The target is an OmpH family outer membrane protein from Saprospirales.

Target sequence: MKHWIKNSALAMAFLTLALVGAQAQKFGYVNSAALIAELPEVKQADATIEALQKQLQKKGQEMVQKFQADYAEVQRKADNGELSPKQQEEEAKRLEAEQTKIEQFEQESMQQIQAKRNELLKPIYDKVNQAMKEVAEENGFQFIFDQSVLLYFDPTADATPLIKKKLGIS

Starting minibinder sequence: SSYLALLFMLRMARRILGQVPGLSRREIERLAREIVREVDREKGGGPDPEVMEEARRRVRAAKERLLAAQ

In silico complex, binder last:
């Protein structure tokens, strides 16, 4: 009887430890593409970036058109014998400086677009990350995966509707 | 004429190749002349914007290869 009680207590203790060790990890997933596509802030950021791109492209095109016109005028003078060899060297230097300014503008434009993108998207990502954190805490999720990395997913683990509700888009 | 186009392309080539650390003035000049002559032969020369843009592309490619070799 003492051996049976001790063996039963050990078995119950082992079962209790096994249950604690078998604690289920709850996970969810999010369709990040669908979520992002519905965010008004993303649409507004994209429109702002597109407008900036078009503005910079227009300015760049104007600089290129001016360079081409300036080059054509200098070439016309050279063909007509209006420029000495020394004057052609001076004009080539000026035209090369114009091209250098166009190249600098293109580089600065790419940097400005990237900086604007980071400025507009960072607070959106922070807001979405905060919403995912709150949904995870409220629903007991230890992990929320992007749906795109899952080969199979159970619809009951879909956190997308919860995250949309948290963000106020549904 | 073609003299202006040659001067412009050579100035552009020297500027871009001059950005390569440790490249001598003589080597810069040799490479610049080599690339510009190749473009002139292949494209027929002259002040065509397409010819000048091709020279620019080749000079930039040469700069990148030289930087990668360092």
């Amino acid at each position: 009887m003492k051996h049976w009680i001790k063996n039963s207590a050990l078995a119950m203790a082992f079962l209790t430890l096994a249950l604690v060790g078998a604690q289920a990890q709850k996970f969810g997933y999010v369709n990040s593409a669908a979520l992002i596509a519905e965010l008004p802030e993303v649409k507004q950021a994209d429109a702002t970036i597109e407008a900036l791109q078009k503005q910079l492209q227009k300015k760049g095109q104007e600089m290129v058109q001016k360079f081409q016109a300036d080059y054509a005028e200098v070439q016309r003078k050279a063909d007509n014998g209006e420029l000495s060899p020394k004057q052609q060297e001076e004009e080539a230097k000026r035209l090369e400086a114009e091209q250098t300014k166009i190249e600098q503008f293109e580089q600065e434009s790419m940097q400005q677009i990237q900086a604007k993108r980071n400025e507009l998207l960072k607070p959106i990502y922070d807001k979405v990350n905060q919403a995912m954190k709150e949904v995870a805490e409220e629903n007991g999720f230890q992990f929320i995966f992007d749906q795109s990395v899952l080969l199979y997913f159970d619809p009951t683990a879909d956190a997308t509707p919860l995250i949309k509700k948290k963000l106020g888009i549904s | 004429s073609s003299y202006l186009a040659l001067l412009f392309m050579l100035r552009m080539a020297r500027r871009i190749l001059g950005q390569v650390p440790g490249l001598s003035r003589r080597e810069i000049e040799r490479l610049a002349r080599e690339i510009v002559r190749e473009v002139d032969r292949e494209k027929g020369g002259g002040p065509d914007p397409e010819v000048m843009e091709e020279a620019r592309r080749r000079v930039r490619a040469a700069k990148e290869r030289l930087l990668a070799a360092q």

All structures and outcomes described here are computed predictions that have not been verified by measurement.

## Variant 1: R11L

Carrying R11L, the design is predicted to bind more strongly than the starting sequence, our first reference. In the binder's first helix, Arg11 lies against target Ala92, Lys93 and Glu96. Leucine keeps those neighbours, and binder Met12 now reaches Glu96 too. The site may prefer a compact nonpolar side chain to a positive charge beside a lysine. This variant becomes the reference.

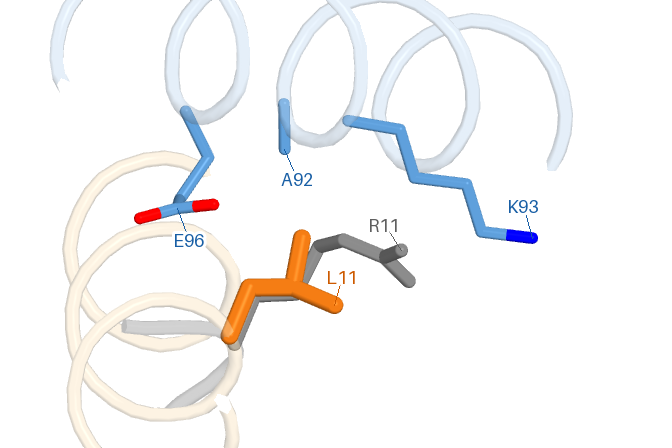
R11L beside target Ala92, Lys93 and Glu96, with the old side chain gray, the new one orange and target residues blue. The close-ups each come from a single predicted structure, whose polar contacts are dashed; the text counts only contacts that most of the models share.

## Variant 2: Y3E

The change modelled here is Y3E, and it appears to impair binding. Binder Tyr3, early in the first helix, rests on target Pro85 and Gln88. Glutamate only grazes Gln88, and binder Leu7 loses touch with target Glu89. The ring presumably offers a packing surface that a small charged group cannot replace, so Tyr3 stays.

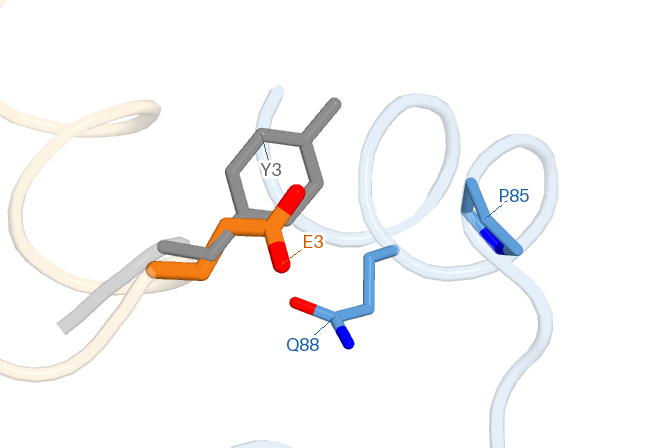
Y3E with target Pro85 and Gln88.

## Variant 3: L7R

Consider L7R, which is predicted to worsen binding sharply. Binder Leu7 sits a helical turn from Leu11, against target Gln88 and Glu89. With arginine the binder cannot be placed reliably, leaving no new contacts to interpret. Despite the nearby glutamate, the position seems to need leucine's snug fit more than an opposite charge, and the change is dropped.

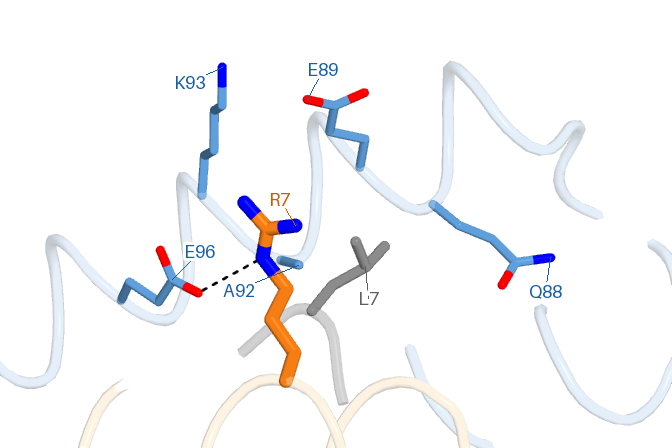
L7R with target Gln88, Glu89, Ala92, Lys93 and Glu96.

## Variant 4: S1A

With S1A in place, the binder falls far below the reference in predicted binding. At the binder's N terminus, Ser1 hydrogen-bonds to target Gln88 and, through its backbone, to Gln75 and Asp79. Alanine holds no lasting contact, and binder Met12 also leaves target Glu96. The hydroxyl may help seat the end of the chain so that the backbone bonds can form. Ser1 is kept.

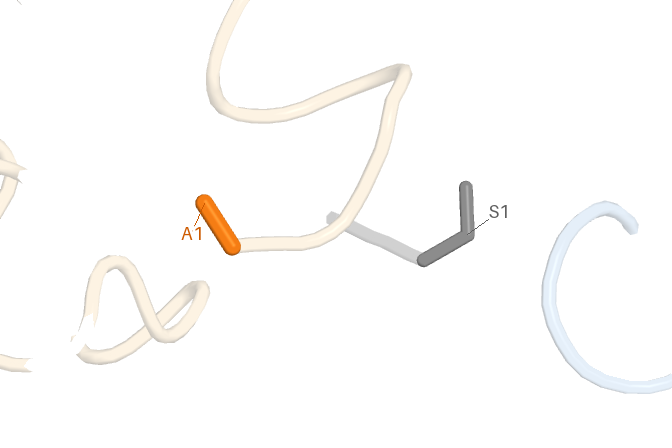
S1A, with the old binder laid onto the new pose and no target residue close enough to draw.

## Variant 5: Y3M

The computed verdict on Y3M is that binding is much worse. Methionine removes the binder ring that covers target Pro85 and Gln88, and no trustworthy bound arrangement emerges. Since both a charged and a nonpolar replacement do poorly, tyrosine's flat shape probably matters beyond simple hydrophobicity. The reference is unchanged.

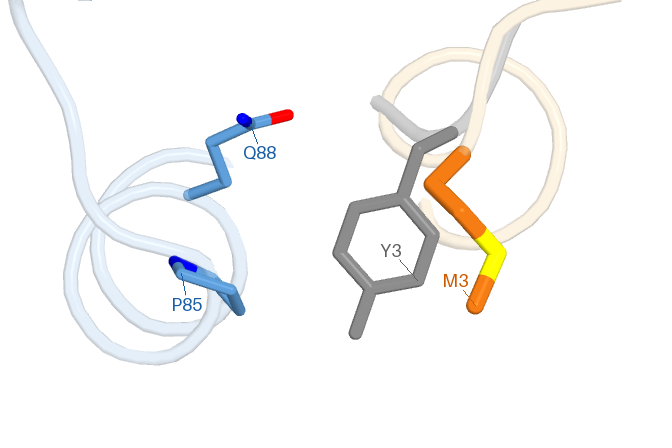
Y3M laid onto the earlier design's pose, with target Pro85 and Gln88.

## Variant 6: R56Y

Carrying R56Y, the design is expected to bind about as well as the reference. Arg56, in the binder's third helix, forms a salt bridge with target Glu103. Tyrosine hydrogen-bonds to that glutamate and lies against both it and target Gln99, while binder Arg60 loses its own bridge to Glu103. Gains and losses seem to cancel, and Arg56 remains.

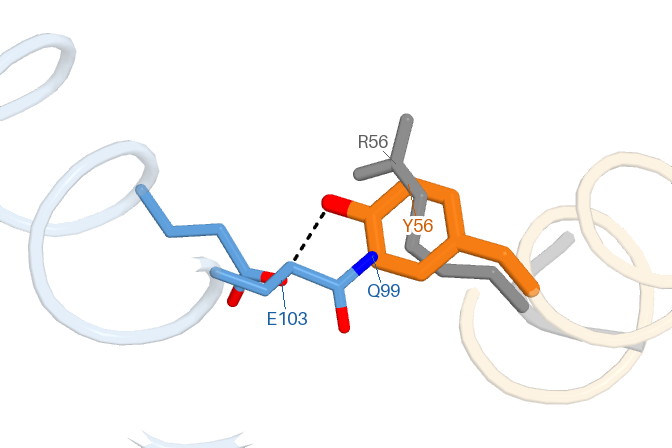
R56Y with target Gln99 and Glu103.

## Variant 7: M12S

Modelled here is M12S, which appears to enhance binding. Met12, in the binder's first helix, merely leans on target Glu96. Serine keeps that contact and adds a hydrogen bond, and a small hydroxyl is plausibly a better neighbour for a carboxylate than a long nonpolar chain. M12S joins R11L in the reference.

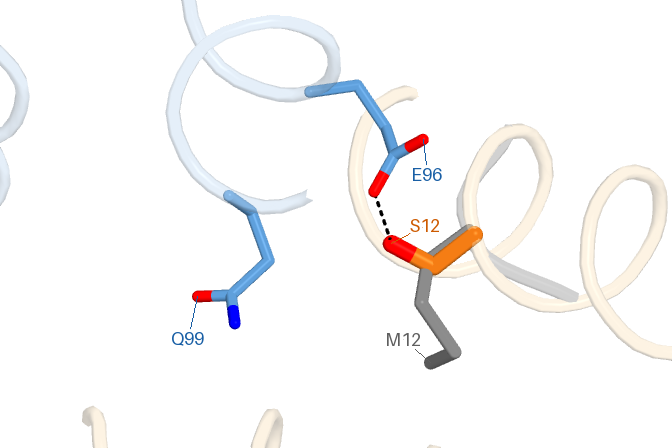
M12S with target Glu96 and Gln99.

## Variant 8: R56N

Take R56N, which is expected to weaken binding. In the current reference, binder Arg56 lies against target Gln99. The shorter asparagine hardly reaches it, and binder Ser12 loses its hydrogen bond to target Glu96. Given that tyrosine is tolerated, reach may count for more than charge here. Arg56 is retained.

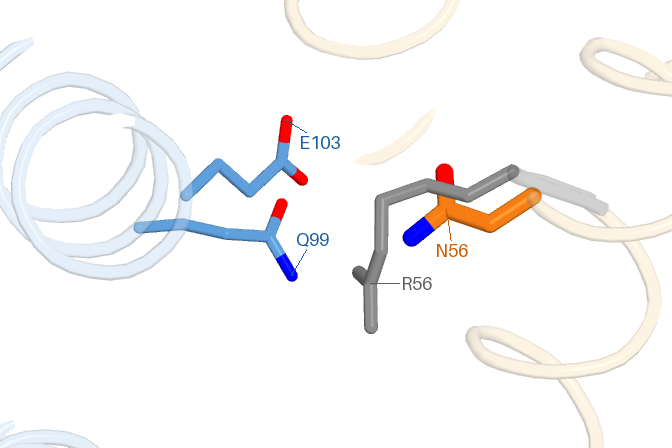
R56N with target Gln99 and Glu103.

## Variant 9: L11P

With L11P in place, the binder is predicted to underperform the reference by a wide margin. Binder Leu11 nestles against target Ala92, Lys93 and Glu96, whereas the proline variant finds no dependable position on the target. Proline lacks the backbone amide hydrogen that a helix needs, so it likely distorts the main binding helix. Leu11 stays.

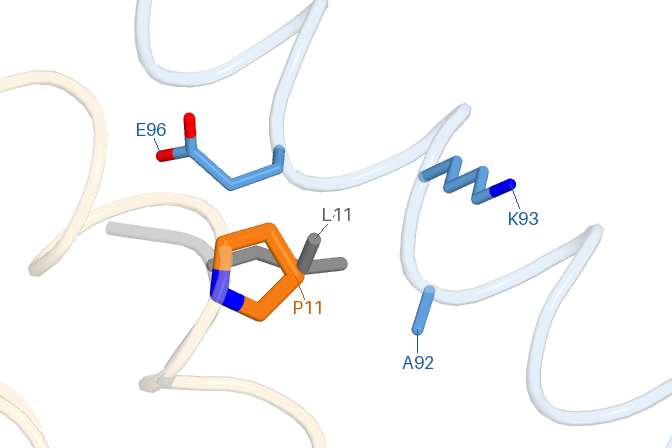
L11P laid onto the earlier design's pose, with target Ala92, Lys93 and Glu96.

## Variant 10: S12R

For S12R, the modelled verdict is that binding holds steady. Binder Ser12 touches only target Glu96. Arginine lies along Glu96 and Gln99, forms salt bridges with Glu96 and Glu103, and hydrogen-bonds to Thr100. However, binder Arg15 loses its bridge to Glu103 and binder Arg56 leaves Gln99. The new arginine seems mostly to take over its neighbours' partners, and it is not carried forward.

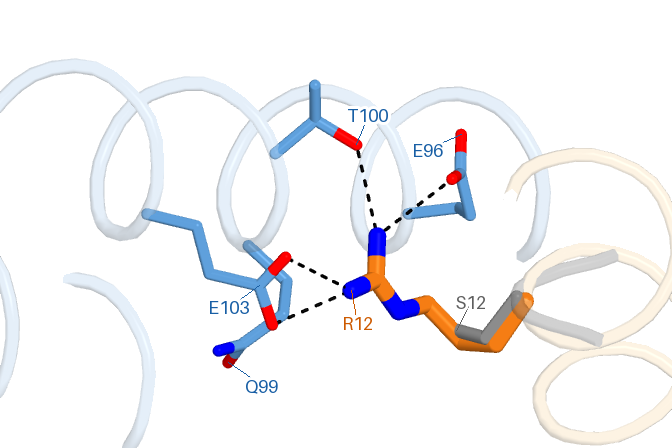
S12R with target Glu96, Gln99, Thr100 and Glu103.

## Variant 11: P49M

Carrying P49M, the design is predicted to be a stronger binder than the reference. Pro49, near the start of the binder's third helix, has no stable target contact, but methionine reaches target Phe67, Gln68 and Tyr71. Binder Asp48 now touches and hydrogen-bonds to Tyr71, which also bonds to the backbone of binder Ala5. In exchange, binder Phe8 leaves Tyr71 and binder Pro47 leaves target Gln75. Covering the aromatic patch with a flexible nonpolar chain, together with the new bonds, apparently outweighs those losses. P49M enters the reference.

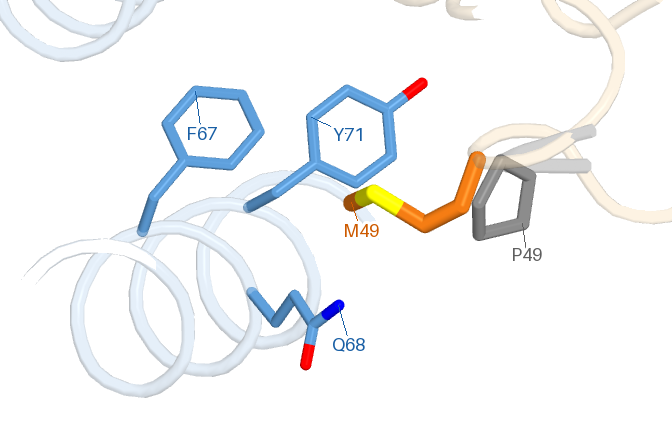
P49M with target Phe67, Gln68 and Tyr71.

## Variant 12: L4A

Modelled in this case is L4A, and it appears to impair binding severely. Leu4, in the binder's first helix, fits among target Tyr71, Val74, Gln75, Ala92 and Leu95. Alanine just brushes Tyr71 and Gln75, presumably leaving a largely hydrophobic pocket unfilled. A new hydrogen bond from binder Ser2 to Tyr71 does not compensate, and Leu4 is kept.

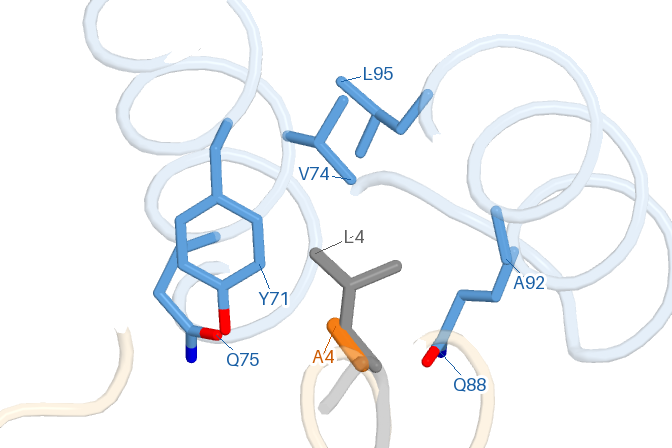
L4A with target Tyr71, Val74, Gln75, Gln88, Ala92 and Leu95.

## Variant 13: M49L

Consider M49L, which leaves predicted binding much as it is. Leucine at binder position 49 still meets target Gln68 and Tyr71 but gives up methionine's contact with Phe67. This suggests that nonpolar cover over Gln68 and Tyr71 is enough. The reference keeps Met49.

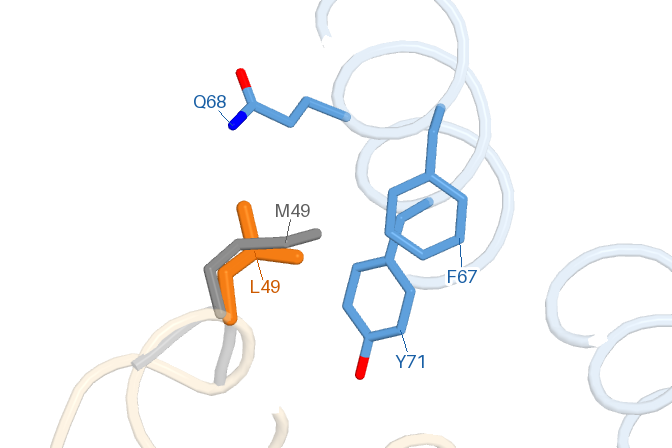
M49L with target Phe67, Gln68 and Tyr71.

## Variant 14: A5W

With A5W in place, the binder trails the reference in computed binding. Ala5, in the binder's first helix, bonds to target Tyr71 through its backbone, and tryptophan preserves that bond. Binder Phe8 regains contact with Tyr71, but binder Asp48 loses both its packing and its hydrogen bond there. The bulky indole may disturb the arrangement around the tyrosine, so Ala5 stays.

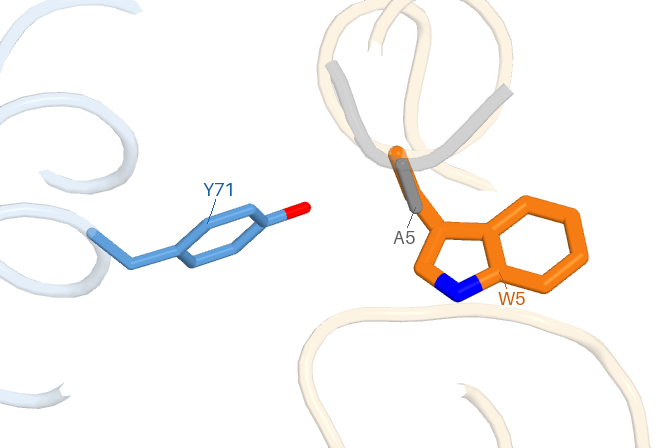
A5W with target Tyr71.

## Variant 15: A5M

The predicted verdict on A5M is essentially unchanged binding. Binder position 5 loses its backbone hydrogen bond to target Tyr71, and methionine only skims that residue. The bond therefore looks dispensable, and a flexible chain may be easier to accommodate than tryptophan. The change is not adopted.

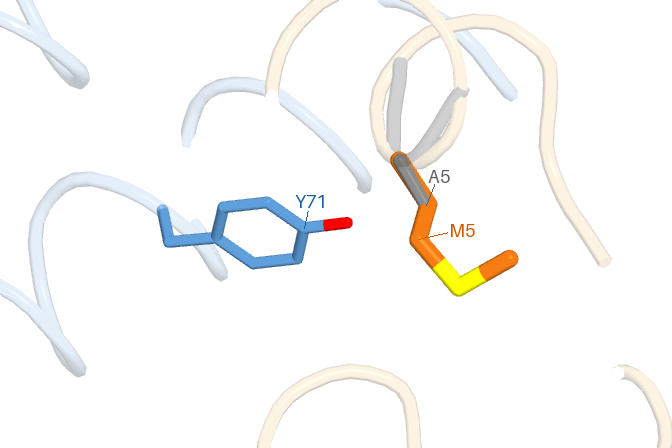
A5M with target Tyr71.

## Variant 16: R15D

Carrying R15D, the design is expected to bind more weakly than the reference. Arg15, in the binder's first helix, lies against target Glu96 and Thr100, hydrogen-bonds to Thr100, and forms salt bridges with Glu96 and Glu103. Aspartate instead puts a negative charge near Glu96, and binder Leu11 and Ser12 both lose hold of that residue. Repulsion likely contributes, and a new bridge from binder Arg56 to Glu96 does not make up the loss. Arg15 remains.

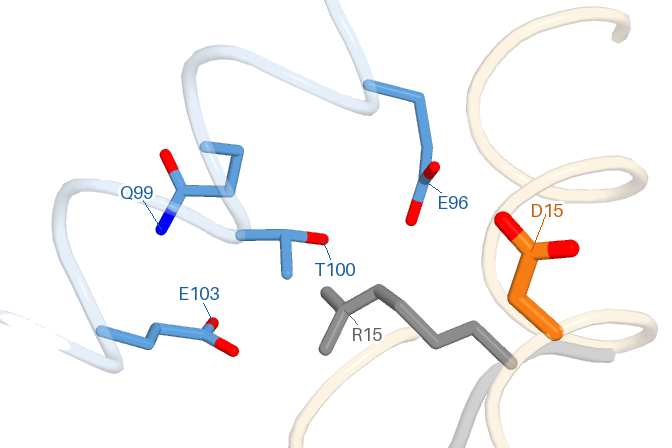
R15D with target Glu96, Gln99, Thr100 and Glu103.

## Variant 17: S12Q

The modelled change is S12Q, and it appears to leave binding unaffected. Glutamine at binder position 12 touches target Glu96 without serine's hydrogen bond. Serine, arginine and glutamine all fare alike, so the advantage over methionine may come from polarity more than from any particular bond. Ser12 is retained.

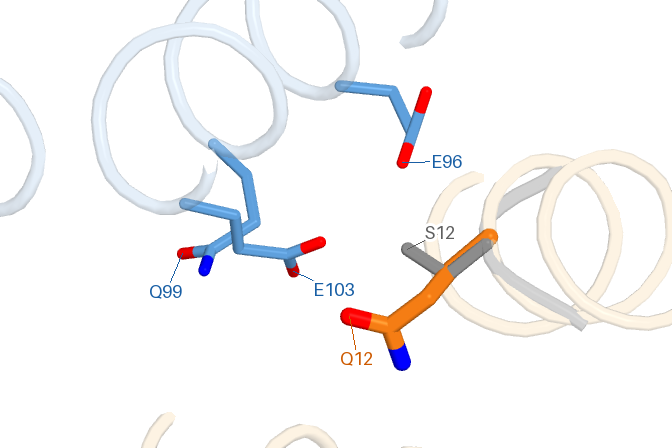
S12Q with target Glu96, Gln99 and Glu103.

## Variant 18: A5E

Take A5E, which is expected to make little difference to binding. The binder's backbone bond to target Tyr71 gives way to a glancing contact, while binder Tyr3 gains a hydrogen bond to target Glu89. As with methionine, a flexible side chain seems acceptable here without adding much. Ala5 stays in the reference.

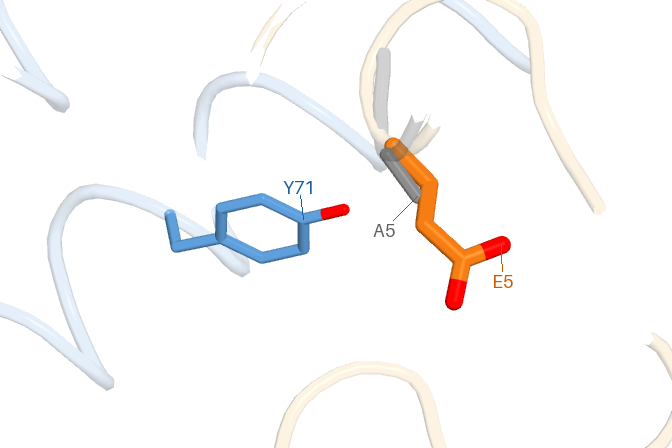
A5E with target Tyr71.

## Variant 19: R15M

With R15M in place, the binder is predicted to underperform the reference. Methionine scarcely meets target Glu96 and Thr100, and arginine's salt bridges and hydrogen bond are gone. Binder Ser12 no longer packs against Glu96, although binder Arg56 again forms a bridge to it. Since even a neutral replacement does worse, the positive charge itself probably matters. The change is dropped.

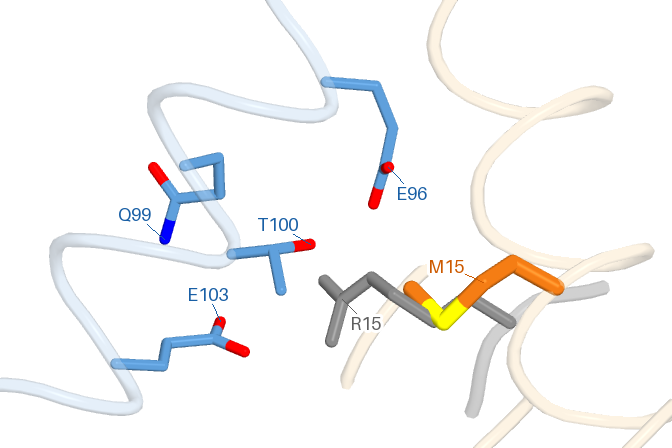
R15M with target Glu96, Gln99, Thr100 and Glu103.

## The resulting design

The best design overall is variant 11, which carries R11L+M12S+P49M. It is predicted to bind far better than the start, and its interface is modelled with confidence.

Final sequence: SSYLALLFMLLSARRILGQVPGLSRREIERLAREIVREVDREKGGGPDMEVMEEARRRVRAAKERLLAAQ

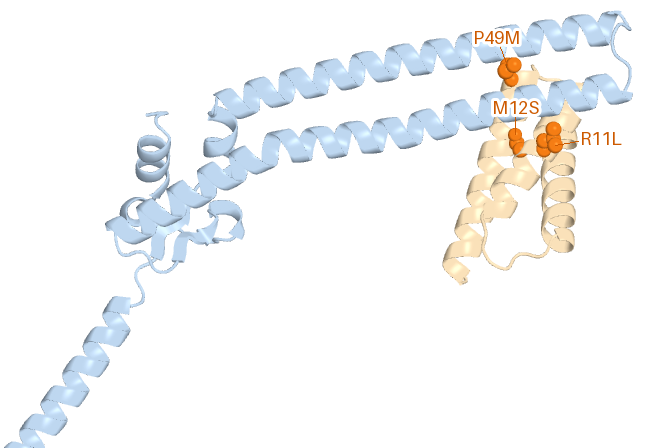
The whole final complex, with the target pale blue, the binder pale orange and the side chains of R11L+M12S+P49M as orange spheres.

## What this target wants

The predictions favor a binder whose first helix presents a nonpolar face to the target's helices. Binder Leu4 fills the pocket around target Tyr71, Val74 and Leu95, while binder Leu7 and Leu11 cover the target from Gln88 to Glu96. Binder position 3 does best with its tyrosine beside target Gln88. Binder Phe8 belongs to the same face, though no variant tests it.

Toward target Glu96 and Glu103, the predictions favor arginine at binder position 15, a polar residue at 12, and a long side chain such as arginine or tyrosine at 56. Methionine or leucine at binder position 49 extends the interface over target Gln68 and Tyr71. Serine is preferred to alanine at binder position 1, although its contacts do not persist in the final model.

In the binder, the predictions argue against shrinking Leu4 or Arg56, removing the ring of Tyr3, placing arginine at 7 or proline at 11, and neutralizing or reversing the charge at 15. Position 5 accepts alanine, methionine or glutamate, but tryptophan is best avoided.